Biochemist: The target is a cysteine hydrolase family protein from Microbacterium sp. kSW2-24: MPLAPLDENVALIVVDLQVATAPRMEQDTLERVVANTNTLAAAFRASGKPVVVATVSGSVPGRTEMTKAHGVSTVPAGGDAPLPSLVTDAADIRIRRAPWSAFAGSDLHDQLSRRGVTQVVVTGVATSIGVESTARDAYALGYSVALPADAVMDFRPDVGAAHLAQIVPLLAEVTTTEELVAALGASGR

The starting nanobody, numbered sequentially along its chain, is: QVQLQESGGGLVQAGGSLRLSCAASGTTDSIEWTGWYRQAPGKEREFVAAIRRSGGTMYADSVKGRFTISRDNAKNTVYLQMNSLKPEDTAVYYCAVAVAAGGRYISVWYWGQGTQVTVSS

This is the structural model for those sequences.
């Protein structure tokens, strides 16, 4: 289905394109995701729309099969820095949080609500983890969500593909970077 | 288990060069990524450069064009060639590696002890 017109008050949320998440991501695909995210971020800024740069740091206390097997996993010092290739701006909303969702353990919802934001576009990594958790929370909080499939990726491509095909359509419109840029241009008229 | 030994730090005049080395030992087959970080007094540790198992490199903007990361597979050693050094480059430099674990869902990080680089004006 074609992308519906964007809301006037739409924001971009860039999820976890950071030093610590890069090692497990396939390099060429990550470069494309970052390039597409940079294209979207530039278009959002040019249209006066908010850009959120979210990174994960620290840990959450819950016991899991992974913490039993490997101990508590945390982002090392310096690993929550955005990737050098990600273009950021001083006016961007900066979110640093421990939970998977950019909305959890942060003031993101308050910041977007004060700006009258009703729709979010979510990019970044990982499709099944930080991206999906953020999209799920946005949907639950009442936002319309759009997700450019060419600006998200997973370290497990099969898991990422399953989420894009089976879960994300329940939460969001699945779209492309090109369609979103075109939609921003149309709404700016 | 991976152990890292840094070397090559020291005192150098502005405009000078140093080469840092990070020698890895232990179960090095599973290292996915080797990176350099630095920490100046009173500042947070920050990313400098990294090299992937595949050979791809990444640099912080503040060092791009001046620093070069490289790897000698025969010696299990990663190098950071630092040229055109500035007083702002003064820091303790740490080598770090990421090893995949937990079915590739987990990165396990190993750190060296650090080597001091001091750039005098």
């Amino acid at each position: 289905m074609p992308l519906a017109p964007l809301d006037e008050n739409v924001a971009l949320i860039v999820v976890d394109l950071q030093v610590a998440t890069a090692p497990r991501m396939e390099q060429d695909t990550l470069e494309r995701v970052v390039a597409n995210t940079n294209t979207l971020a530039a278009a959002f800024r040019a249209s006066g729309k908010p850009v959120v740069v979210a990174t994960v740091s620290g840990s959450v206390p819950g016991r899991t099969e992974m913490t039993k097997a490997h101990g508590v996993s945390t982002v090392p010092a310096g690993g929550d820095a955005p990737l050098p290739s990600l273009v950021t701006d001083a006016a961007d909303i900066r979110i640093r949080r421990a939970p998977w969702s950019a909305f959890a353990g942060s003031d993101l919802h308050d910041q977007l609500s004060r700006r009258g934001v009703t729709q979010v576009v979510v990019t970044g990594v990982a499709t099944s983890i930080g991206v999906e958790s953020t999209a799920r929370d946005a949907y639950a909080l009442g936002y319309s969500v759009a997700l450019p499939a060419d600006a998200v990726m997973d370290f497990r491509p099969d898991v990422g593909a399953a989420h894009l095909a089976q879960i994300v359509p329940l939460l969001a419109e699945v779209t492309t970077t090109e369609e979103l840029v075109a939609a921003l241009g149309a709404s700016g008229r | 288990q991976v152990q890292l030994q840094e070397s090559g730090g020291g005192l150098v005049q502005a405009g000078g060069s140093l080469r840092l080395s990070c020698a890895a030992s232990g179960t090095t087959d599973s290292i996915e990524w080797t990176g350099w970080y630095r920490q100046a007094p009173g500042k947070e540790r920050e990313f400098v450069a990294a090299i992937r198992r595949s050979g791809g490199t990444m640099y912080a903007d503040s060092v791009k064009g001046r620093f070069t990361i490289s790897r000698d597979n025969a010696k299990n050693t990663v190098y950071l060639q630092m040229n055109s050094l500035k007083p702002e480059d003064t820091a303790v430099y740490y080598c770090a590696v990421a090893v995949a674990a937990g079915g590739r869902y987990i990165s396990v990080w190993y750190w060296g002890q650090g080597t001091q680089v001091t750039v005098s004006s």

Structural biologist: All structures and binding outcomes here are computed, not measured.

Biochemist: What do W33->E in the nanobody's CDR1 and M58->E in CDR2 do together?

Structural biologist: Predicted binding is weaker, so the starting design remains the template. W33 lies against target V19 and P23, and M58 against L83 and P84. The mutant cannot be placed reliably, but charges probably suit these nonpolar patches poorly.

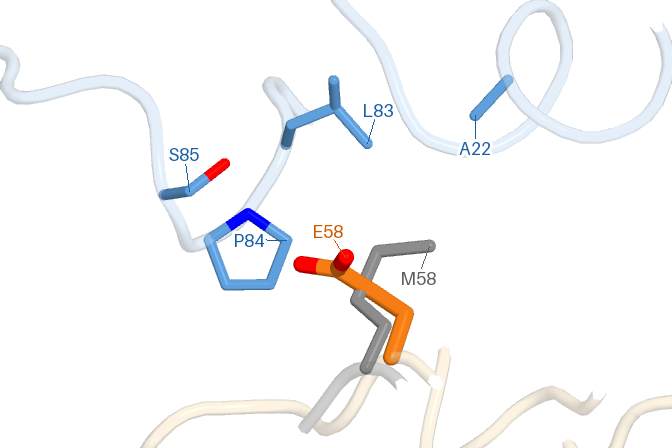
M58->E near target A22, L83, P84 and S85, with the old side chain gray, the new orange and target residues blue. These views use one predicted model apiece and draw its polar contacts as dashes; a bond that most other predictions lack is treated as absent in the text.

Biochemist: And G102->E, in CDR3?

Structural biologist: Computed binding goes up, making this the template. Either residue only grazes target M66 and H70, so the effect looks indirect. Binder E32 gains a salt bridge to target R24, and binder R104 reaches G71 and S73, while binder Y37 and Y105 lose contacts.

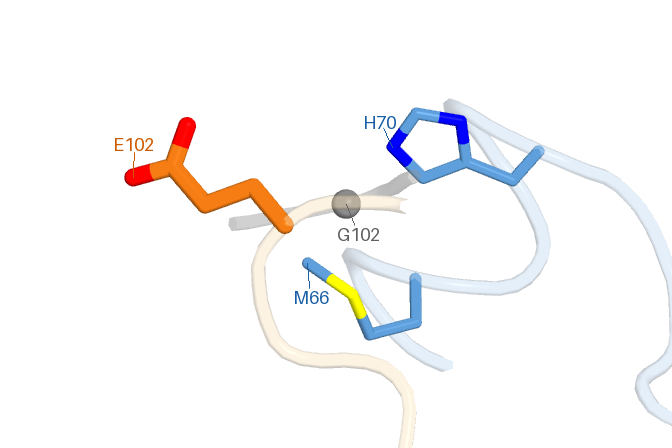
G102->E beside target M66 and H70.

Biochemist: How about R52->Y in CDR2 with R104->L in CDR3?

Structural biologist: Predicted affinity is higher, and both carry forward. Y52 keeps a hydrogen bond to the target's A22 backbone, loses one to M25, and adds packing on A22 and P23. L104 trades hydrogen bonds to target H70, G71 and S73 for contact with M66. Added nonpolar packing may help, though neither mutation can be credited separately.

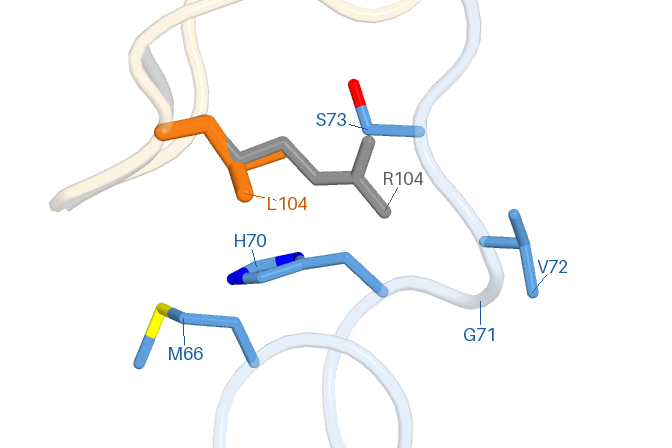
R104->L with target M66, H70, G71 and S73.

Biochemist: What about W33->E alone?

Structural biologist: That mutant is predicted to bind much more weakly and is dropped. Glutamate still touches target P23 but leaves V19, and binder Y52 loses its hydrogen bond to A22. A small, charged side chain apparently cannot replace the broad indole face.

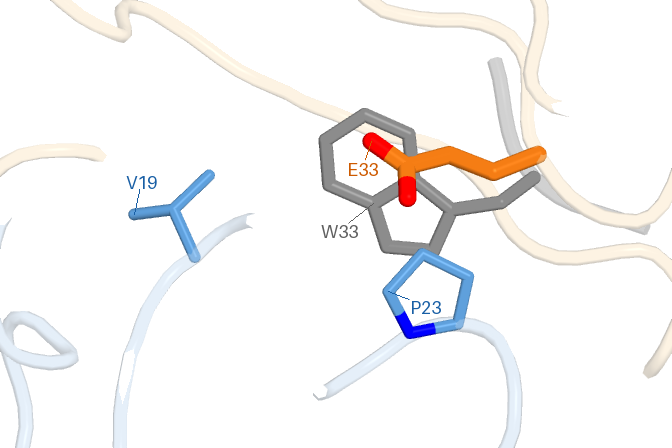
W33->E near target V19 and P23.

Biochemist: And G56->V in CDR2 with Y105->F in CDR3?

Structural biologist: It is less likely to bind, by the model, so the template stays. V56 merely brushes target Q27 and E31. F105 keeps tyrosine's packing, including target T21, I129 and F155, but cannot hydrogen-bond to D16 or the V125 and A126 backbone. The missing hydroxyl is a plausible cause, though valine may contribute.

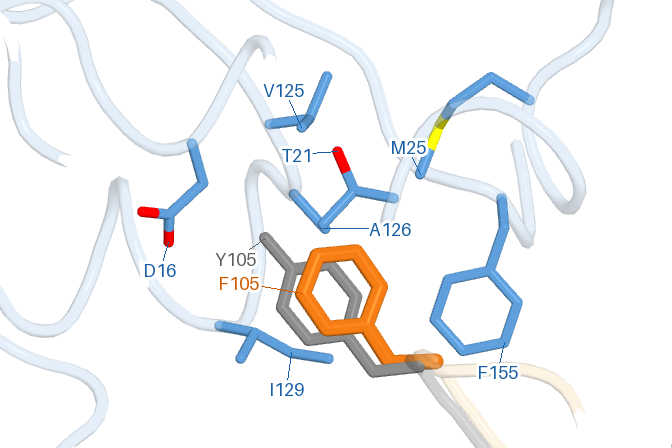
Y105->F among target D16, T21, V125, A126, I129 and F155.

Biochemist: What does W109->L do in CDR3?

Structural biologist: Computed binding goes down sharply, and W109 stays. Its ring rests on target P23 and P76, and prolines pack well against aromatic faces. Leucine lacks such a face, which may be why the mutant has no dependable placement.

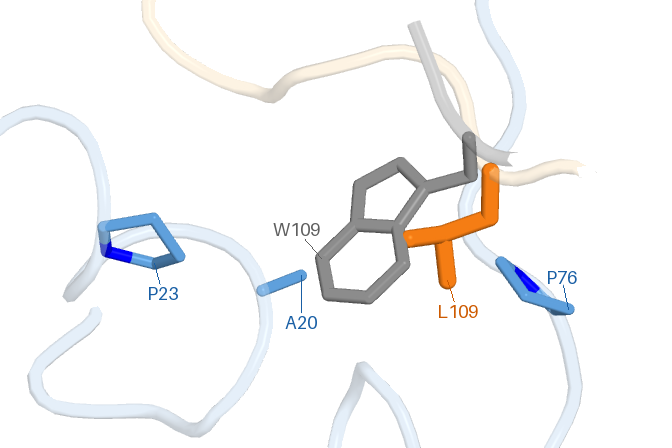
W109->L near target A20, P23 and P76.

Biochemist: And M58->Y?

Structural biologist: Predicted affinity is lower, so methionine remains. Tyrosine gives up target L83 and P84 and only skims A22. A flexible chain seems to fit that patch better than a rigid ring.

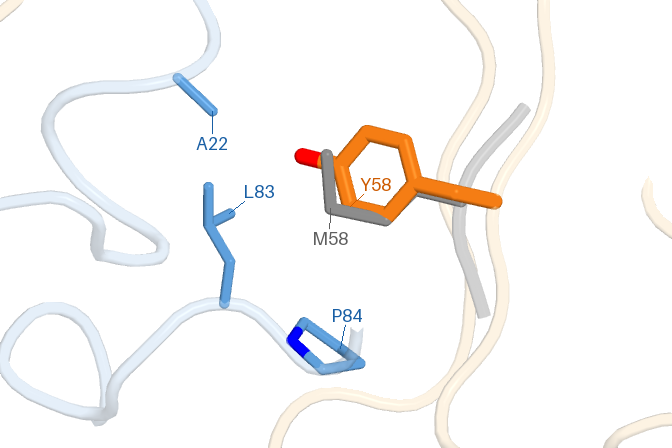
M58->Y with target A22, L83 and P84.

Biochemist: How does S107->A in CDR3 fare?

Structural biologist: Predicted binding is about the same, and the template is unchanged. Serine has little contact here. Alanine packs against target R24, but binder E32 loses its R24 salt bridge and P23 contact, perhaps cancelling any benefit.

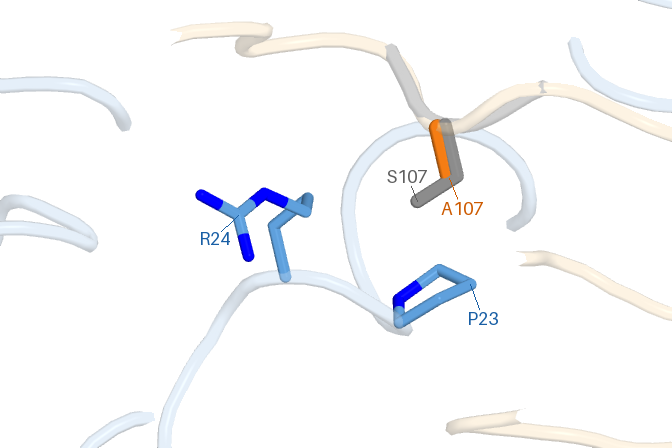
S107->A beside target P23 and R24.

Biochemist: And S54->T in CDR2?

Structural biologist: Computed binding hardly moves, so serine stays. It only brushes target Q27, and threonine makes no lasting contact, leaving little to gain or lose.

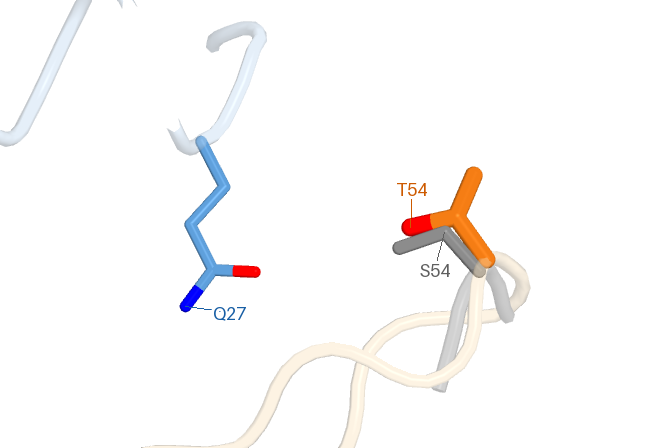
S54->T near target Q27.

Biochemist: What happens with W109->Y?

Structural biologist: This mutant is predicted to bind more tightly and becomes the template. Tyrosine keeps an aromatic face on target P76 but releases P23, while binder W33 shifts from V19 to A22. These contacts don't clearly explain the gain.

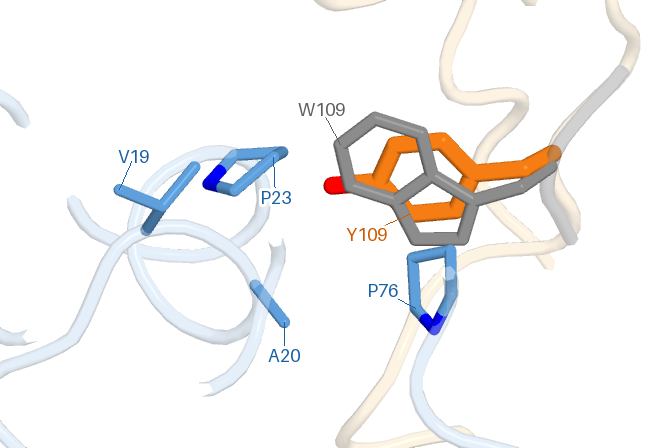
W109->Y with target V19, A20, P23 and P76.

Biochemist: And Y105->I with Y109->F?

Structural biologist: Predicted binding is weaker, so both tyrosines stay. F109 still meets target P76. I105 retains most of the packing but loses the hydrogen bonds to target D16, V125 and A126. That again suggests the Y105 hydroxyl matters, although neither mutant isolates it.

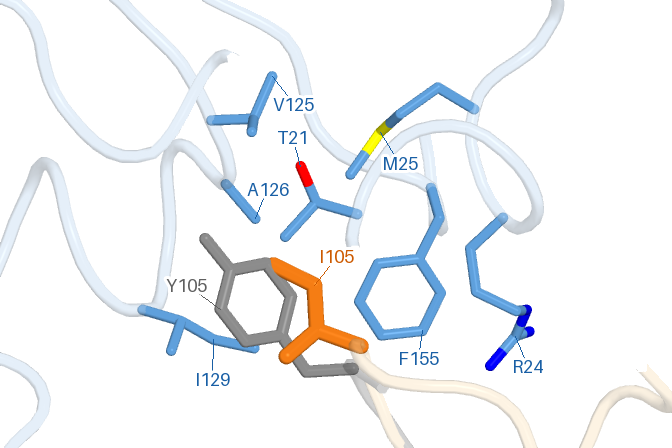
Y105->I among target T21, M25, V125, A126, I129 and F155.

Biochemist: What about Y52->N?

Structural biologist: Computed binding goes down, and the template holds. Asparagine scarcely reaches target Q27, losing the A22 hydrogen bond and the packing on A22 and P23. Binder T57 also loses its backbone hydrogen bond to Q27. Asparagine is probably too short.

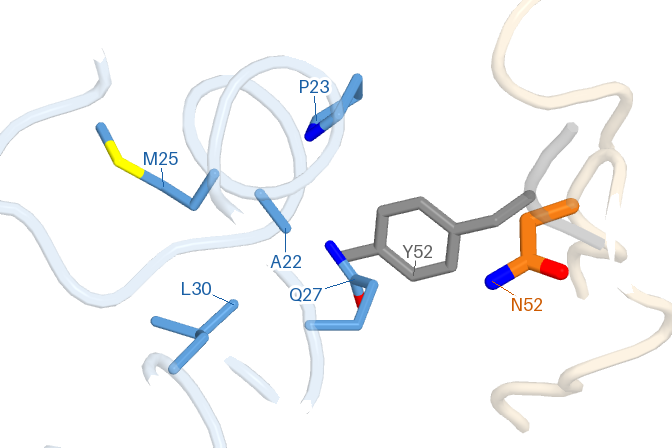
Y52->N near target A22, P23 and Q27.

Biochemist: And Y52->H with G56->F?

Structural biologist: By the model, it is less likely to bind, so neither is kept. H52 hydrogen-bonds to the target's P23 backbone instead of A22, and F56 packs on Q27, D28 and E31. These additions apparently don't repay the loss of Y52's packing on A22 and P23 and binder T57's bond to Q27.

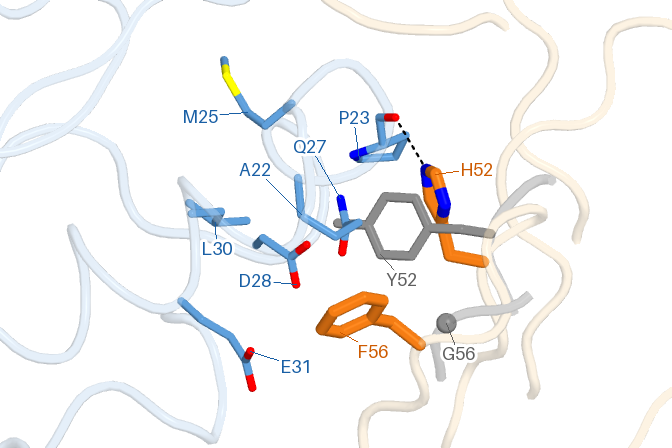
Y52->H and G56->F with target A22, P23, Q27, D28 and E31.

Biochemist: How about E102->G with L104->Y?

Structural biologist: Predicted affinity is higher, giving a new template. The restored glycine hydrogen-bonds through its backbone to target R24. Y104 keeps leucine's backbone bond to R24 and its M66 contact, swaps H70 for S73, and adds hydrogen bonds to the T67 and G71 backbone. Tyrosine seems to combine packing with polar anchoring, though either mutation could drive the gain.

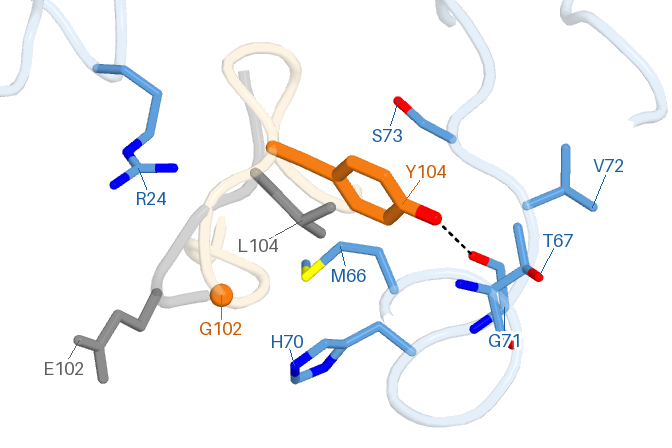
L104->Y and E102->G with target R24, M66, T67, H70, G71 and S73.

Biochemist: And Y109->R?

Structural biologist: Predicted binding is far weaker, so tyrosine stays. Arginine leaves target P76 to hydrogen-bond with the H70 and G71 backbone, and the nanobody shifts. Binder E32 loses its salt bridge, and W33 moves from target A22 and P23 to P76. The ring at 109 probably helps hold the binder's orientation.

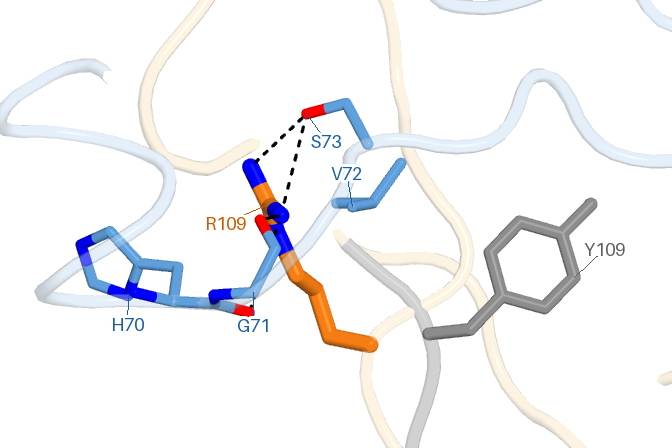
Y109->R near target H70, G71, V72 and S73, with the old binder overlaid on the new pose.

Biochemist: Which design comes out best?

Structural biologist: The template carrying R52->Y, R104->Y and W109->Y has a confidently modelled interface and is predicted to bind far more tightly than the start: QVQLQESGGGLVQAGGSLRLSCAASGTTDSIEWTGWYRQAPGKEREFVAAIYRSGGTMYADSVKGRFTISRDNAKNTVYLQMNSLKPEDTAVYYCAVAVAAGGYYISVYYWGQGTQVTVSS

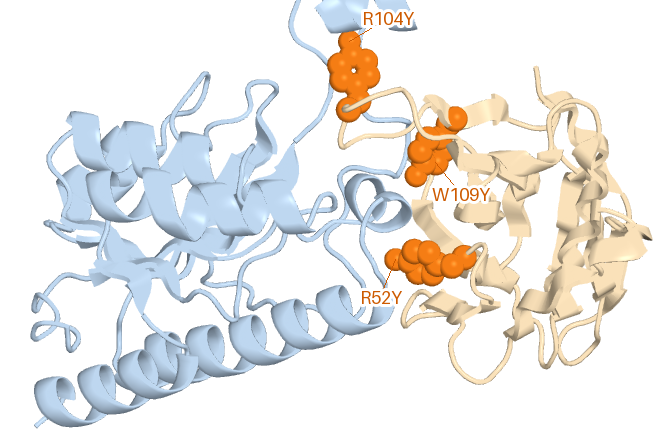
The final complex, with the target pale blue, the binder pale orange and side chains differing from the start as orange spheres.

Biochemist: What does this target want from a binder?

Structural biologist: The predictions favor aromatic faces against its prolines: binder W33 and Y52 on target A22 and P23, and Y109 on P76. Flexible, nonpolar M58 suits target L83 and P84. They also appear to favor tyrosines that both pack and hydrogen-bond, with binder Y104 reaching the target's T67 and G71 backbone and Y105 reaching D16. Target R24 is held by binder E32 and the backbone of G102 and Y104. Small swaps at binder 54 and 107 matter little. The predictions argue against glutamate at 33, asparagine at 52, tyrosine at 58, leucine or arginine at 109 and, less certainly, losing the hydroxyl at 105.